A tyrosine on one of the target's helices, with a phenylalanine and a proline in a loop nearby, gives a hydrophobic centre to a site otherwise rich in glutamates. The target is a yeast ADP-ribose 1''-phosphate phosphatase, and the binder is a 63-residue minibinder. All structures and binding effects here come from computation rather than measurement.

Target sequence: MPSVNYIQGDLFTKAPQRSILAHACNCQGAWNGGIAVTFKKQFPSTYAKYQAYCQKSDARKLLGTTLIIPSTPTDPGNHSPELQIVACLFTSSGTSANRSPEDVIVTATEKAMEDLYRQLAQNEELWDNLGVESIAELELHMPKINAGLFGVPWGKTEAILEAFPIQSNVYVIAE

Starting binder: DEIAATIRRIERYQRRYEEARQRYESSGSGRQRAADAREMRKLRARIKGGKQYLAFLIRLAAR

Structure prediction before any mutation:
């Protein structure tokens, strides 16, 4: 039953081993604020690859796409010996201080999700590595994408996620 | 095109499923039957997932 599911707790400790951890990224190669700082701390090898990818790419070509990066054995965010996968959704050309307009972020989020789902639907090797038989068994794990420093009301991103057959597990921390 | 490619992938899974089913029904070996049953379950899941993705692509194209 594809839908948005809400989980109480910390994404990095509660997400299962061999999970796809998705978050909103700028096209500038910087994880300097909000939950991105935690992603950088937990997955420094994936940050290095994300940064290199942004440095060799035009932001206009990145926006609305997704980069999928498996972690490496030394990343502290793993549930060792198992690896995680970080999905970088390019939803803003600039960082939070120079973020794209809200309507651009929303459109880019929809496009990035389409790109992510297309990549996942075609990758049998990834399914085998994640211990699933098909795209129908995959789930995503994420914070409230774009609702932090990019400042997009969550309802807009939630509506986008509801249009996809893949379940999105959204992690929220109680007050 | 992506719809056509997805249909072809589903059809390949369906062919492999039928082949495994035929082996399962004709085999006298318990080990071979167990292996073919596992293959059938895997392929059934892949056919379901492929059809789910195909339905999504058709909806997207209709917009």
């Amino acid at each position: 039953m594809p839908s948005v599911n809400y989980i109480q707790g910390d994404l990095f400790t509660k997400a299962p081993q061999r999970s796809i951890l998705a978050h909103a990224c700028n096209c500038q190669g910087a994880w300097n604020g909000g939950i991105a700082v935690t992603f950088k701390k937990q997955f420094p090898s994936t940050y290095a690859k994300y940064q290199a990818y942004c440095q060799k790419s035009d932001a206009r070509k990145l926006l609305g796409t997704t980069l999928i990066i498996p972690s490496t054995p030394t990343d502290p965010g793993n549930h060792s010996p198992e690896l995680q996968i970080v999905a970088c959704l390019f939803t803003s050309s600039g960082t939070s201080a120079n973020r794209s307009p809200e309507d651009v972020i929303v459109t880019a989020t929809e496009k990035a999700m389409e790109d992510l789902y297309r990549q996942l639907a075609q990758n049998e090797e990834l399914w085998d590595n994640l211990g699933v038989e098909s795209i129908a068994e995959l789930e995503l794990h994420m914070p409230k994408i774009n609702a932090g420093l990019f400042g997009v009301p969550w309802g807009k991103t939630e509506a986008i996620l509801e249009a996809f057959p893949i379940q999105s597990n959204v992690y929220v921390i109680a007050e | 095109d992506e719809i056509a490619a997805t249909i072809r992938r589903i059809e390949r899974y369906q062919r492999r499923y039928e082949e495994a089913r035929q082996r399962y029904e004709s085999s006298g070996s318990g080990r071979q039957r167990a292996a073919d049953a596992r293959e059938m379950r895997k392929l059934r899941a892949r056919i379901k997932g492929g059809k789910q993705y195909l339905a999504f692509l058709i909806r997207l194209a209709a917009r």

The tyrosine is Y117, and its loop partners are F164 and P165. Every residue numbered above 100 belongs to the target, and the rest belong to the binder. Initially, the binder's first helix reaches R118, A121, Q122 and E124, while its second stretches from E133 across Y117 to E114. Each candidate is made from the current lead, the best design so far, and compared with it.

## Candidate 1: Y53A

Y53, on the second helix, rests against Y117, R118 and A121. Predicted binding of the Y53A variant is stronger than that of the starting design, so it becomes the current lead.

A53 only grazes Y117 and I135, and R46 loses its packing against E124 and W127. However, E2, T6 and R9 gain hydrogen bonds to Q122. Removing the ring may let the first helix settle closer in this setting.

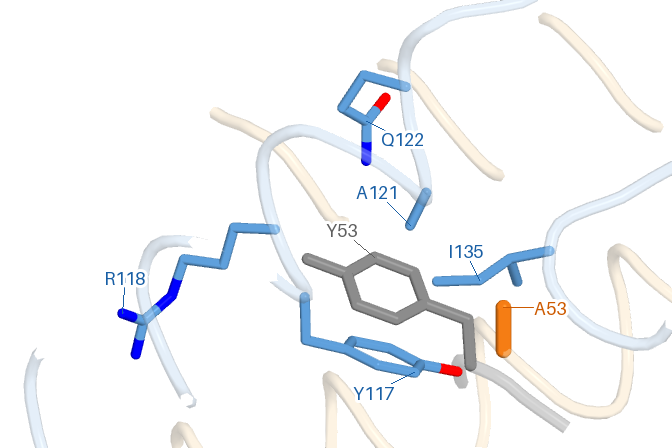
Y53A beside target Y117, R118, A121, Q122 and I135, with the old side chain gray, the new one orange and the target's residues blue. Each close-up shows one of several predicted models, with close polar atoms joined by dashes; the text counts only contacts that most of the models share.

## Candidate 2: F56W

F56, about a turn further along, lies against Y117, F164 and P165. With F56W in place, the target is predicted to be engaged far worse than by the current lead.

W56 keeps Y117 and P165 and reaches E114, but loses F164. The larger indole probably fits this hydrophobic patch poorly.

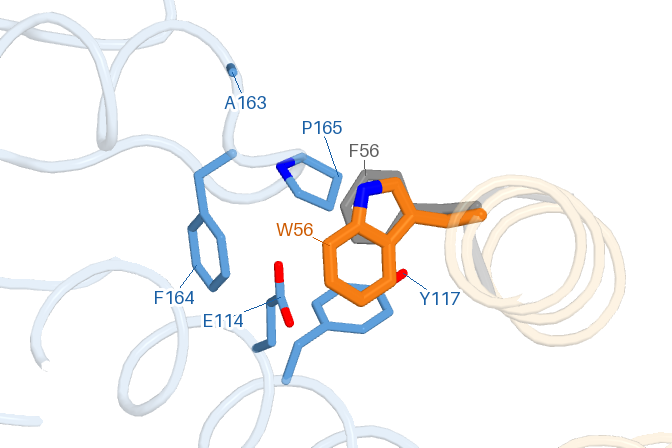
F56W with target E114, Y117, A163, F164 and P165.

## Candidate 3: A45S

A45, on the second helix, touches E133 in a target loop. A45S lowers the predicted affinity, and the change is not kept.

S45 still touches E133 and adds a hydrogen bond to E137, so the contacts do not explain the decline. One possibility is that the bond fails to repay the cost of taking water away from the hydroxyl.

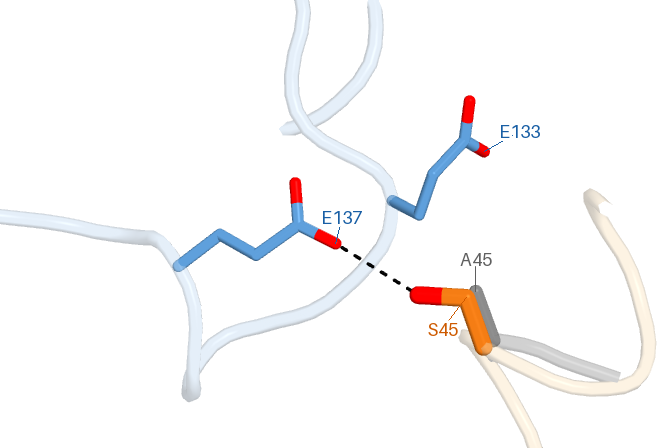
A45S with target E133 and E137.

## Candidate 4: R9S/K42N/R63L

R9, on the first helix, hydrogen-bonds to A121 and Q122, forms a salt bridge with E124 and touches W127. K42 lies against E133, and the terminal R63 pairs with E114. For R9S/K42N/R63L, the affinity prediction is a steep decline from the current lead.

The binder adopts a different pose, with no lasting target contact at any changed position. Removing positive charges that face glutamates is a plausible cause, though no single change can be blamed.

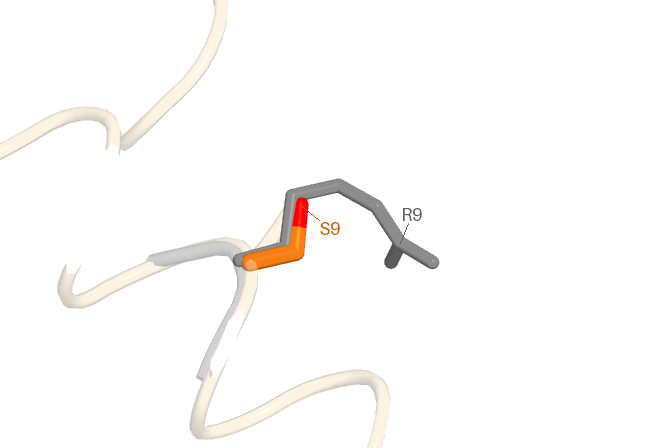
R9S, with the old binder laid onto the new pose and no target residue close enough to be drawn.

## Candidate 5: Y13W/A45S/A53F

Y13, on the first helix, packs against and hydrogen-bonds to E124. A45 touches E133, and A53 brushes Y117 and I135. Once Y13W/A45S/A53F is introduced, the binder is predicted to hold the target more tightly, and this becomes the current lead.

F53 spreads over Y117, R118, A121 and Q122, while S45 hydrogen-bonds to S134 and E137. W13 only skims E124 and W127. R46 regains W127 and K48 meets A136, but the Q122 bonds gained in candidate 1 disappear. Since A45S alone was unfavorable, its effect may depend on context, or the other changes may outweigh it. The gain belongs to the combination.

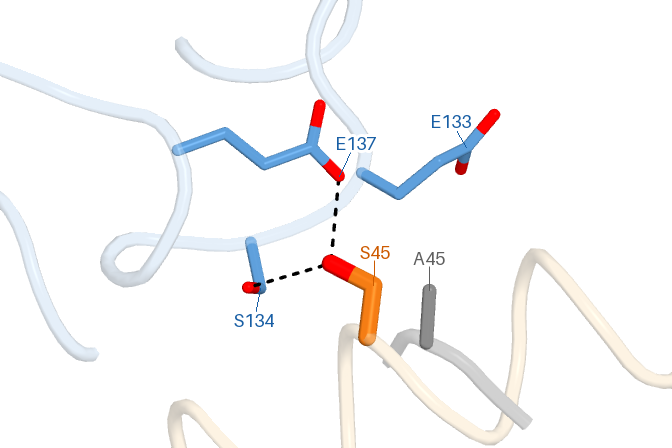
A45S, one of this candidate's changes, with target E133, S134 and E137.

## Candidate 6: A5Q

A5, on the first helix, has no persistent contact with the target. Given A5Q, the expected binding is essentially unaltered, so the current lead stays.

Q5 finds no partner either, suggesting that this position lies outside the working interface.

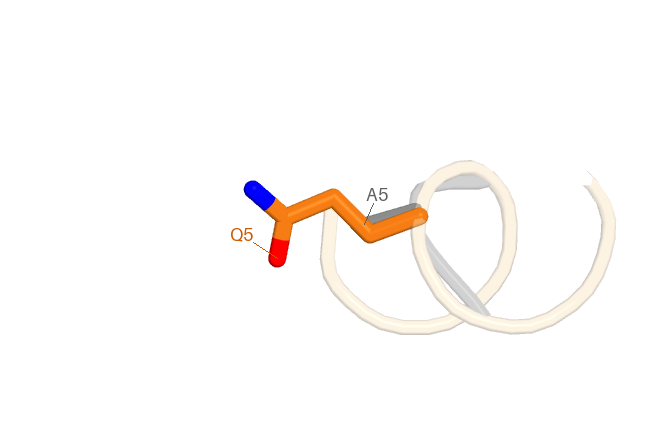
A5Q, with no target residue near enough to be drawn.

## Candidate 7: S45G/L57M/R59L

S45 hydrogen-bonds to S134 and E137. Further along the helix, L57 grazes R118, and R59 grazes A163 and P165. Predicted binding of S45G/L57M/R59L is weaker than that of the current lead.

G45 retains only the backbone bond to S134, and neither M57 nor L59 holds a contact. Lost side-chain bonds and glycine's low helix propensity could both contribute, as could the other changes.

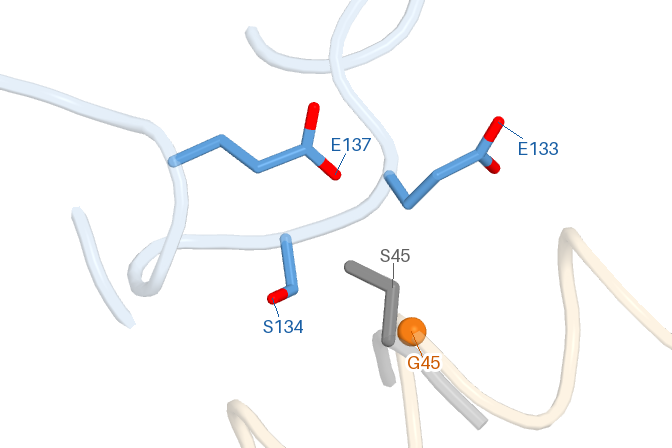
S45G with target E133, S134 and E137.

## Candidate 8: F53V

F53 covers Y117, R118, A121 and Q122. With F53V in place, the target is predicted to be engaged about as well as by the current lead, which is retained.

V53 keeps Y117 and A121 and picks up I135, while R46 switches a salt bridge from E133 to D128. A compact hydrophobic side chain apparently serves here as well as a ring.

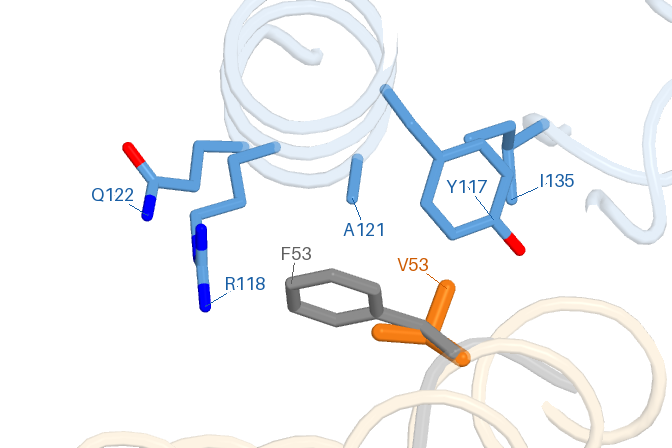
F53V with target Y117, R118, A121, Q122 and I135.

## Candidate 9: E2D/K42L/F56A

E2 forms a salt bridge with R118 and a hydrogen bond to Q122. K42 touches E133, and F56 sits against E114, Y117, F164 and P165. E2D/K42L/F56A sharply lowers the predicted affinity.

No reliable pose emerges, so the new contacts cannot be described. Shrinking residue 56 could leave the hydrophobic patch uncovered, but the shorter acid and the lost lysine charge are also possible causes.

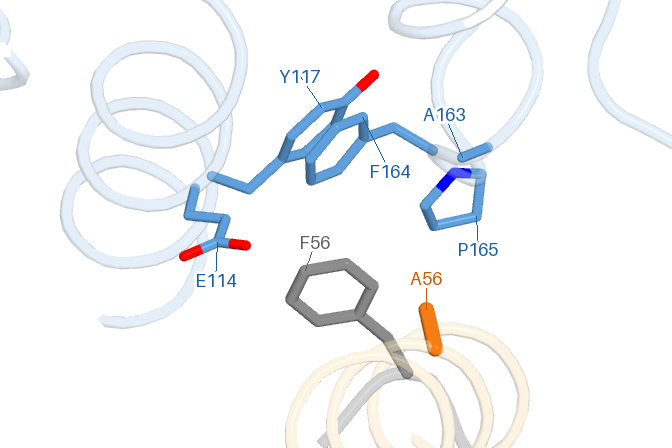
F56A with target E114, Y117, A163, F164 and P165.

## Candidate 10: S45R

In the current lead, S45 is hydrogen-bonded to S134 and E137. For S45R, the affinity prediction shows no real departure from that design, and serine stays.

R45 keeps the backbone bond to S134, lies along E133 and E137, and forms a salt bridge with E137. One polar interaction seems to replace another at about equal value.

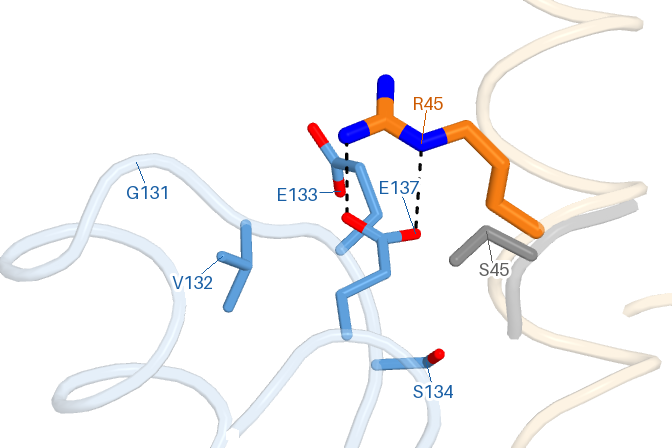
S45R with target G131, V132, E133, S134 and E137.

## Candidate 11: K42R

K42, on the second helix, leans on E133. Once K42R is introduced, the binder is predicted to bind much as before, so lysine is kept.

R42 preserves the packing and adds a salt bridge to E133. Such pairs often contribute little when exposed, because water already solvates both charges well.

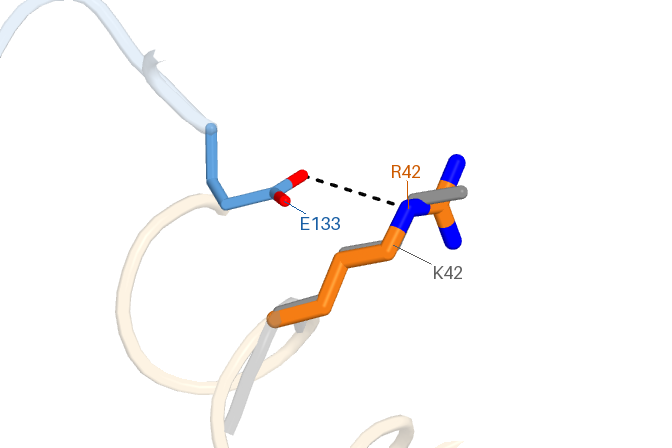
K42R with target E133.

## Candidate 12: F56V

The F56 ring contacts E114, Y117, F164 and P165. Given F56V, the expected binding is about the same, and the current lead stands.

V56 gives up E114, and R63 loses its salt bridge to E110, but Y117, F164 and P165 remain covered. Taken with F56W, this suggests that fitting the hydrophobic patch matters more than size or aromaticity.

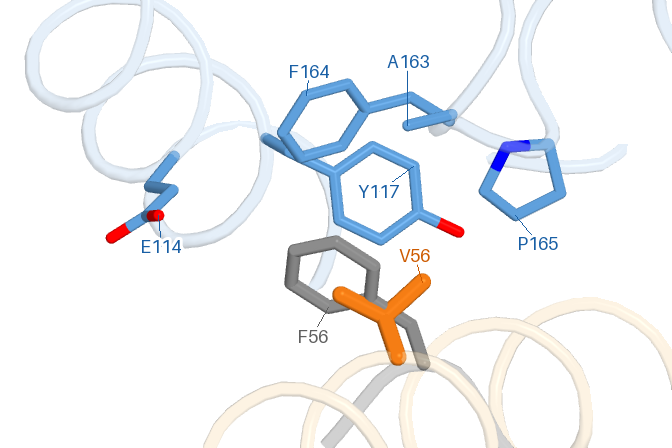
F56V with target E114, Y117, A163, F164 and P165.

## Candidate 13: W13N/F56S/R63K

W13 lightly touches E124 and W127, F56 occupies the patch around Y117, and R63 pairs with E110 and E114. Predicted binding of W13N/F56S/R63K is far weaker than that of the current lead.

The pose shifts, and none of the new side chains keeps a steady contact. A small polar serine is a poor chemical match for the patch, although its effect is not isolated here.

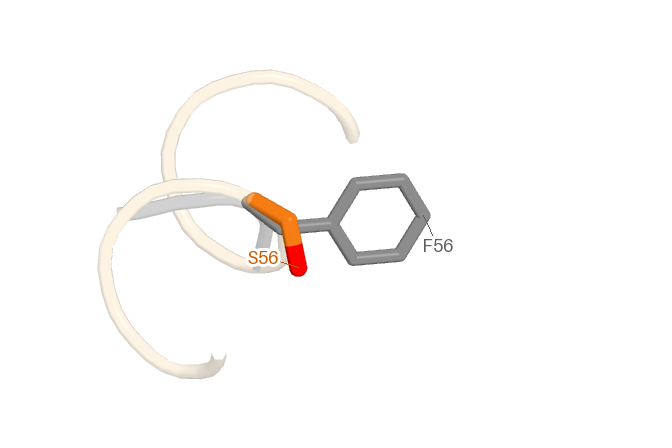
F56S, with the old binder laid onto the new pose and no target residue within drawing range.

## Candidate 14: S45F

S45 makes hydrogen bonds to S134 and E137. With S45F in place, the target is predicted to be engaged less well than by the current lead.

F45 keeps the backbone bond to S134 and presses against E133 and E137. Arginine was tolerated here, so bulk alone is an unlikely cause. More probably, the ring shields carboxylates from water without offering them a polar partner.

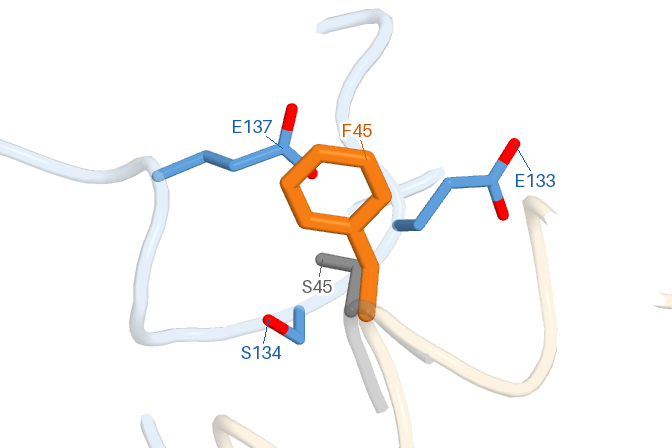
S45F with target E133, S134 and E137.

## Candidate 15: G49A/R59H/R63N

G49, on the second helix, sits just within reach of S134, I135 and A136. R59 brushes A163 and P165, and R63 forms salt bridges with E110 and E114. G49A/R59H/R63N reduces the predicted affinity.

A49 still grazes S134 and I135, but H59 and N63 hold no contacts. S45 loses its backbone bond to S134 and its bond to E137, and R9 loses its salt bridge to E124. The added methyl may push the helix off the loop, and the missing arginine charges may also matter.

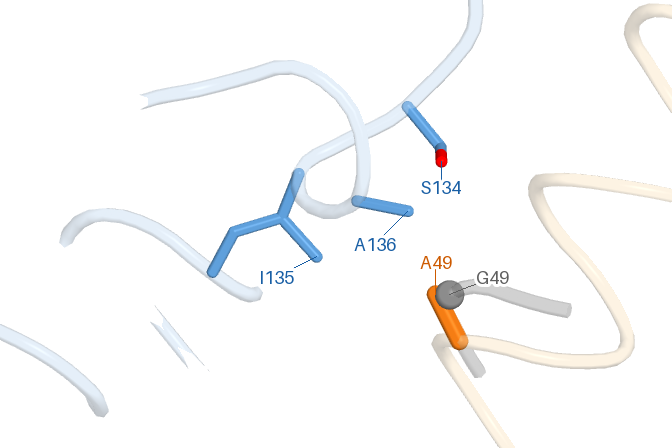
G49A with target S134, I135 and A136.

## Candidate 16: R46L/Q52T/F53D

R46 pairs with E124 and E133, hydrogen-bonds to the E133 backbone and rests on W127. Q52 skims Y117, A136 and P165, while F53 covers Y117, R118, A121 and Q122. For R46L/Q52T/F53D, the affinity prediction falls far below the current lead.

The binder docks differently, with no stable contact from the changed residues. Leucine cannot replace the arginine's polar network, and aspartate puts a charge where hydrophobic packing was. Either could account for the loss.

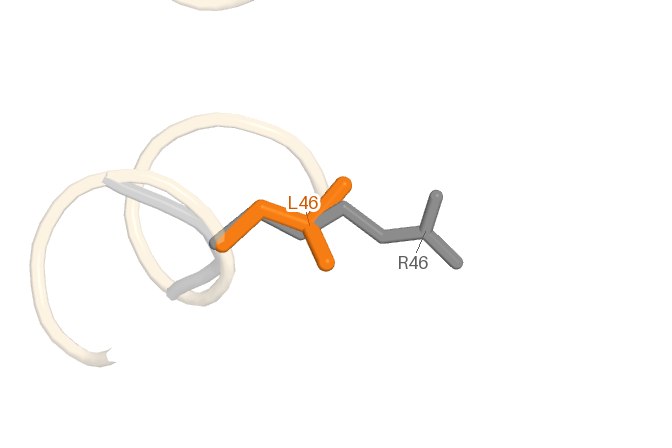
R46L, with the old binder laid onto the new pose and no target residue close enough to appear.

## Candidate 17: F53Y

F53 lies across Y117, R118, A121 and Q122. Once F53Y restores the original tyrosine, the binder is predicted to bind about as before, and phenylalanine stays.

Y53 contacts Y117, R118 and A121, and R46 trades its E133 salt bridge for one with D128. Tyrosine is evidently acceptable in this background, so the gain from Y53A probably depended on the surrounding sequence.

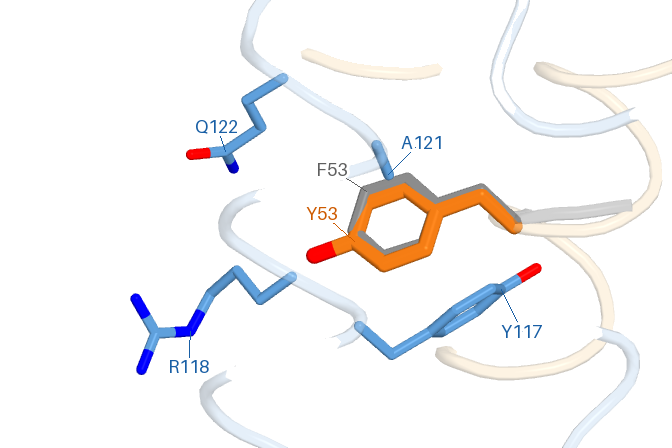
F53Y with target Y117, R118, A121 and Q122.

## Candidate 18: Q52L

Q52, on the second helix, makes only glancing contact with Y117, A136 and P165. Given Q52L, the expected binding is practically unchanged, so the change is not adopted.

L52 packs against A136, but a contact with so small a side chain probably buries too little surface to matter.

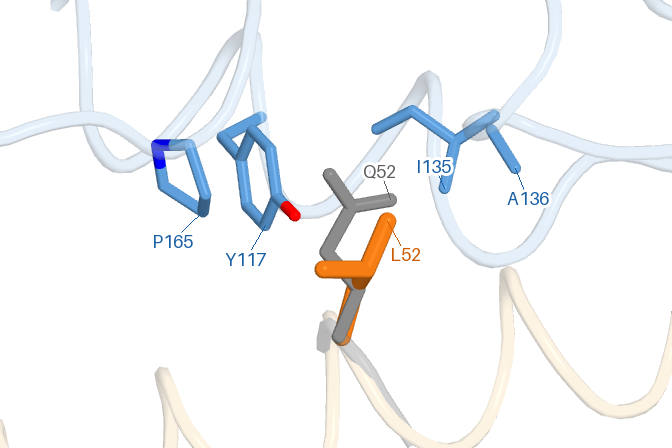
Q52L with target Y117, I135, A136 and P165.

## What the target asks of a binder

The best design is candidate 5, which differs from the start by Y13W/A45S/Y53F. It has a confidently modelled interface and is predicted to bind far better than the starting design.

Final binder: DEIAATIRRIERWQRRYEEARQRYESSGSGRQRAADAREMRKLRSRIKGGKQFLAFLIRLAAR

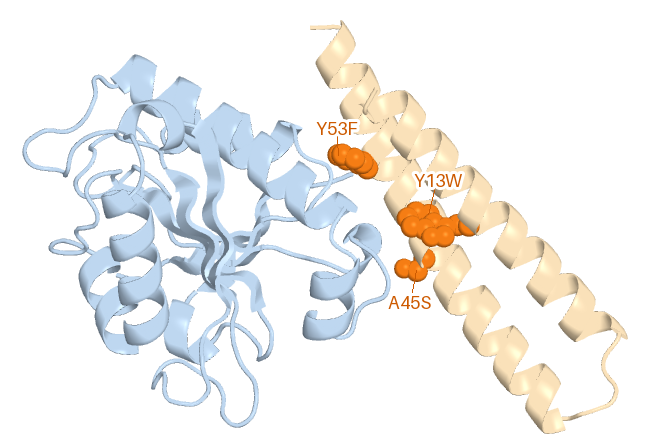
The whole final complex, with the target pale blue, the binder pale orange and the side chains that differ from the start as orange spheres.

The predictions favor a hydrophobic core on the binder's second helix. Position 56 needs to fit against Y117, F164 and P165, as phenylalanine and valine do. Position 53, over Y117 and A121, accepts phenylalanine, valine or tyrosine in the final background.

Around this core, they favor complementary charges: R46 between E124 and E133, R9 at E124, R63 at E110 and E114, lysine or arginine at 42 beside E133, and E2 opposite R118. Support for these comes largely from combined changes, so their individual worth is uncertain. Position 45 suits serine or arginine facing E137, although serine alone did not help in an earlier background. Positions 5 and 52 tolerate the changes tried.

The clearest things to avoid are tryptophan at 56 and phenylalanine at 45. Combinations that put alanine or serine at 56, aspartate at 53 or alanine at 49, or that strip the interface arginines, are also disfavored. An extra hydrogen bond or salt bridge does not by itself ensure better predicted binding, and each change has to be judged in the sequence that carries it.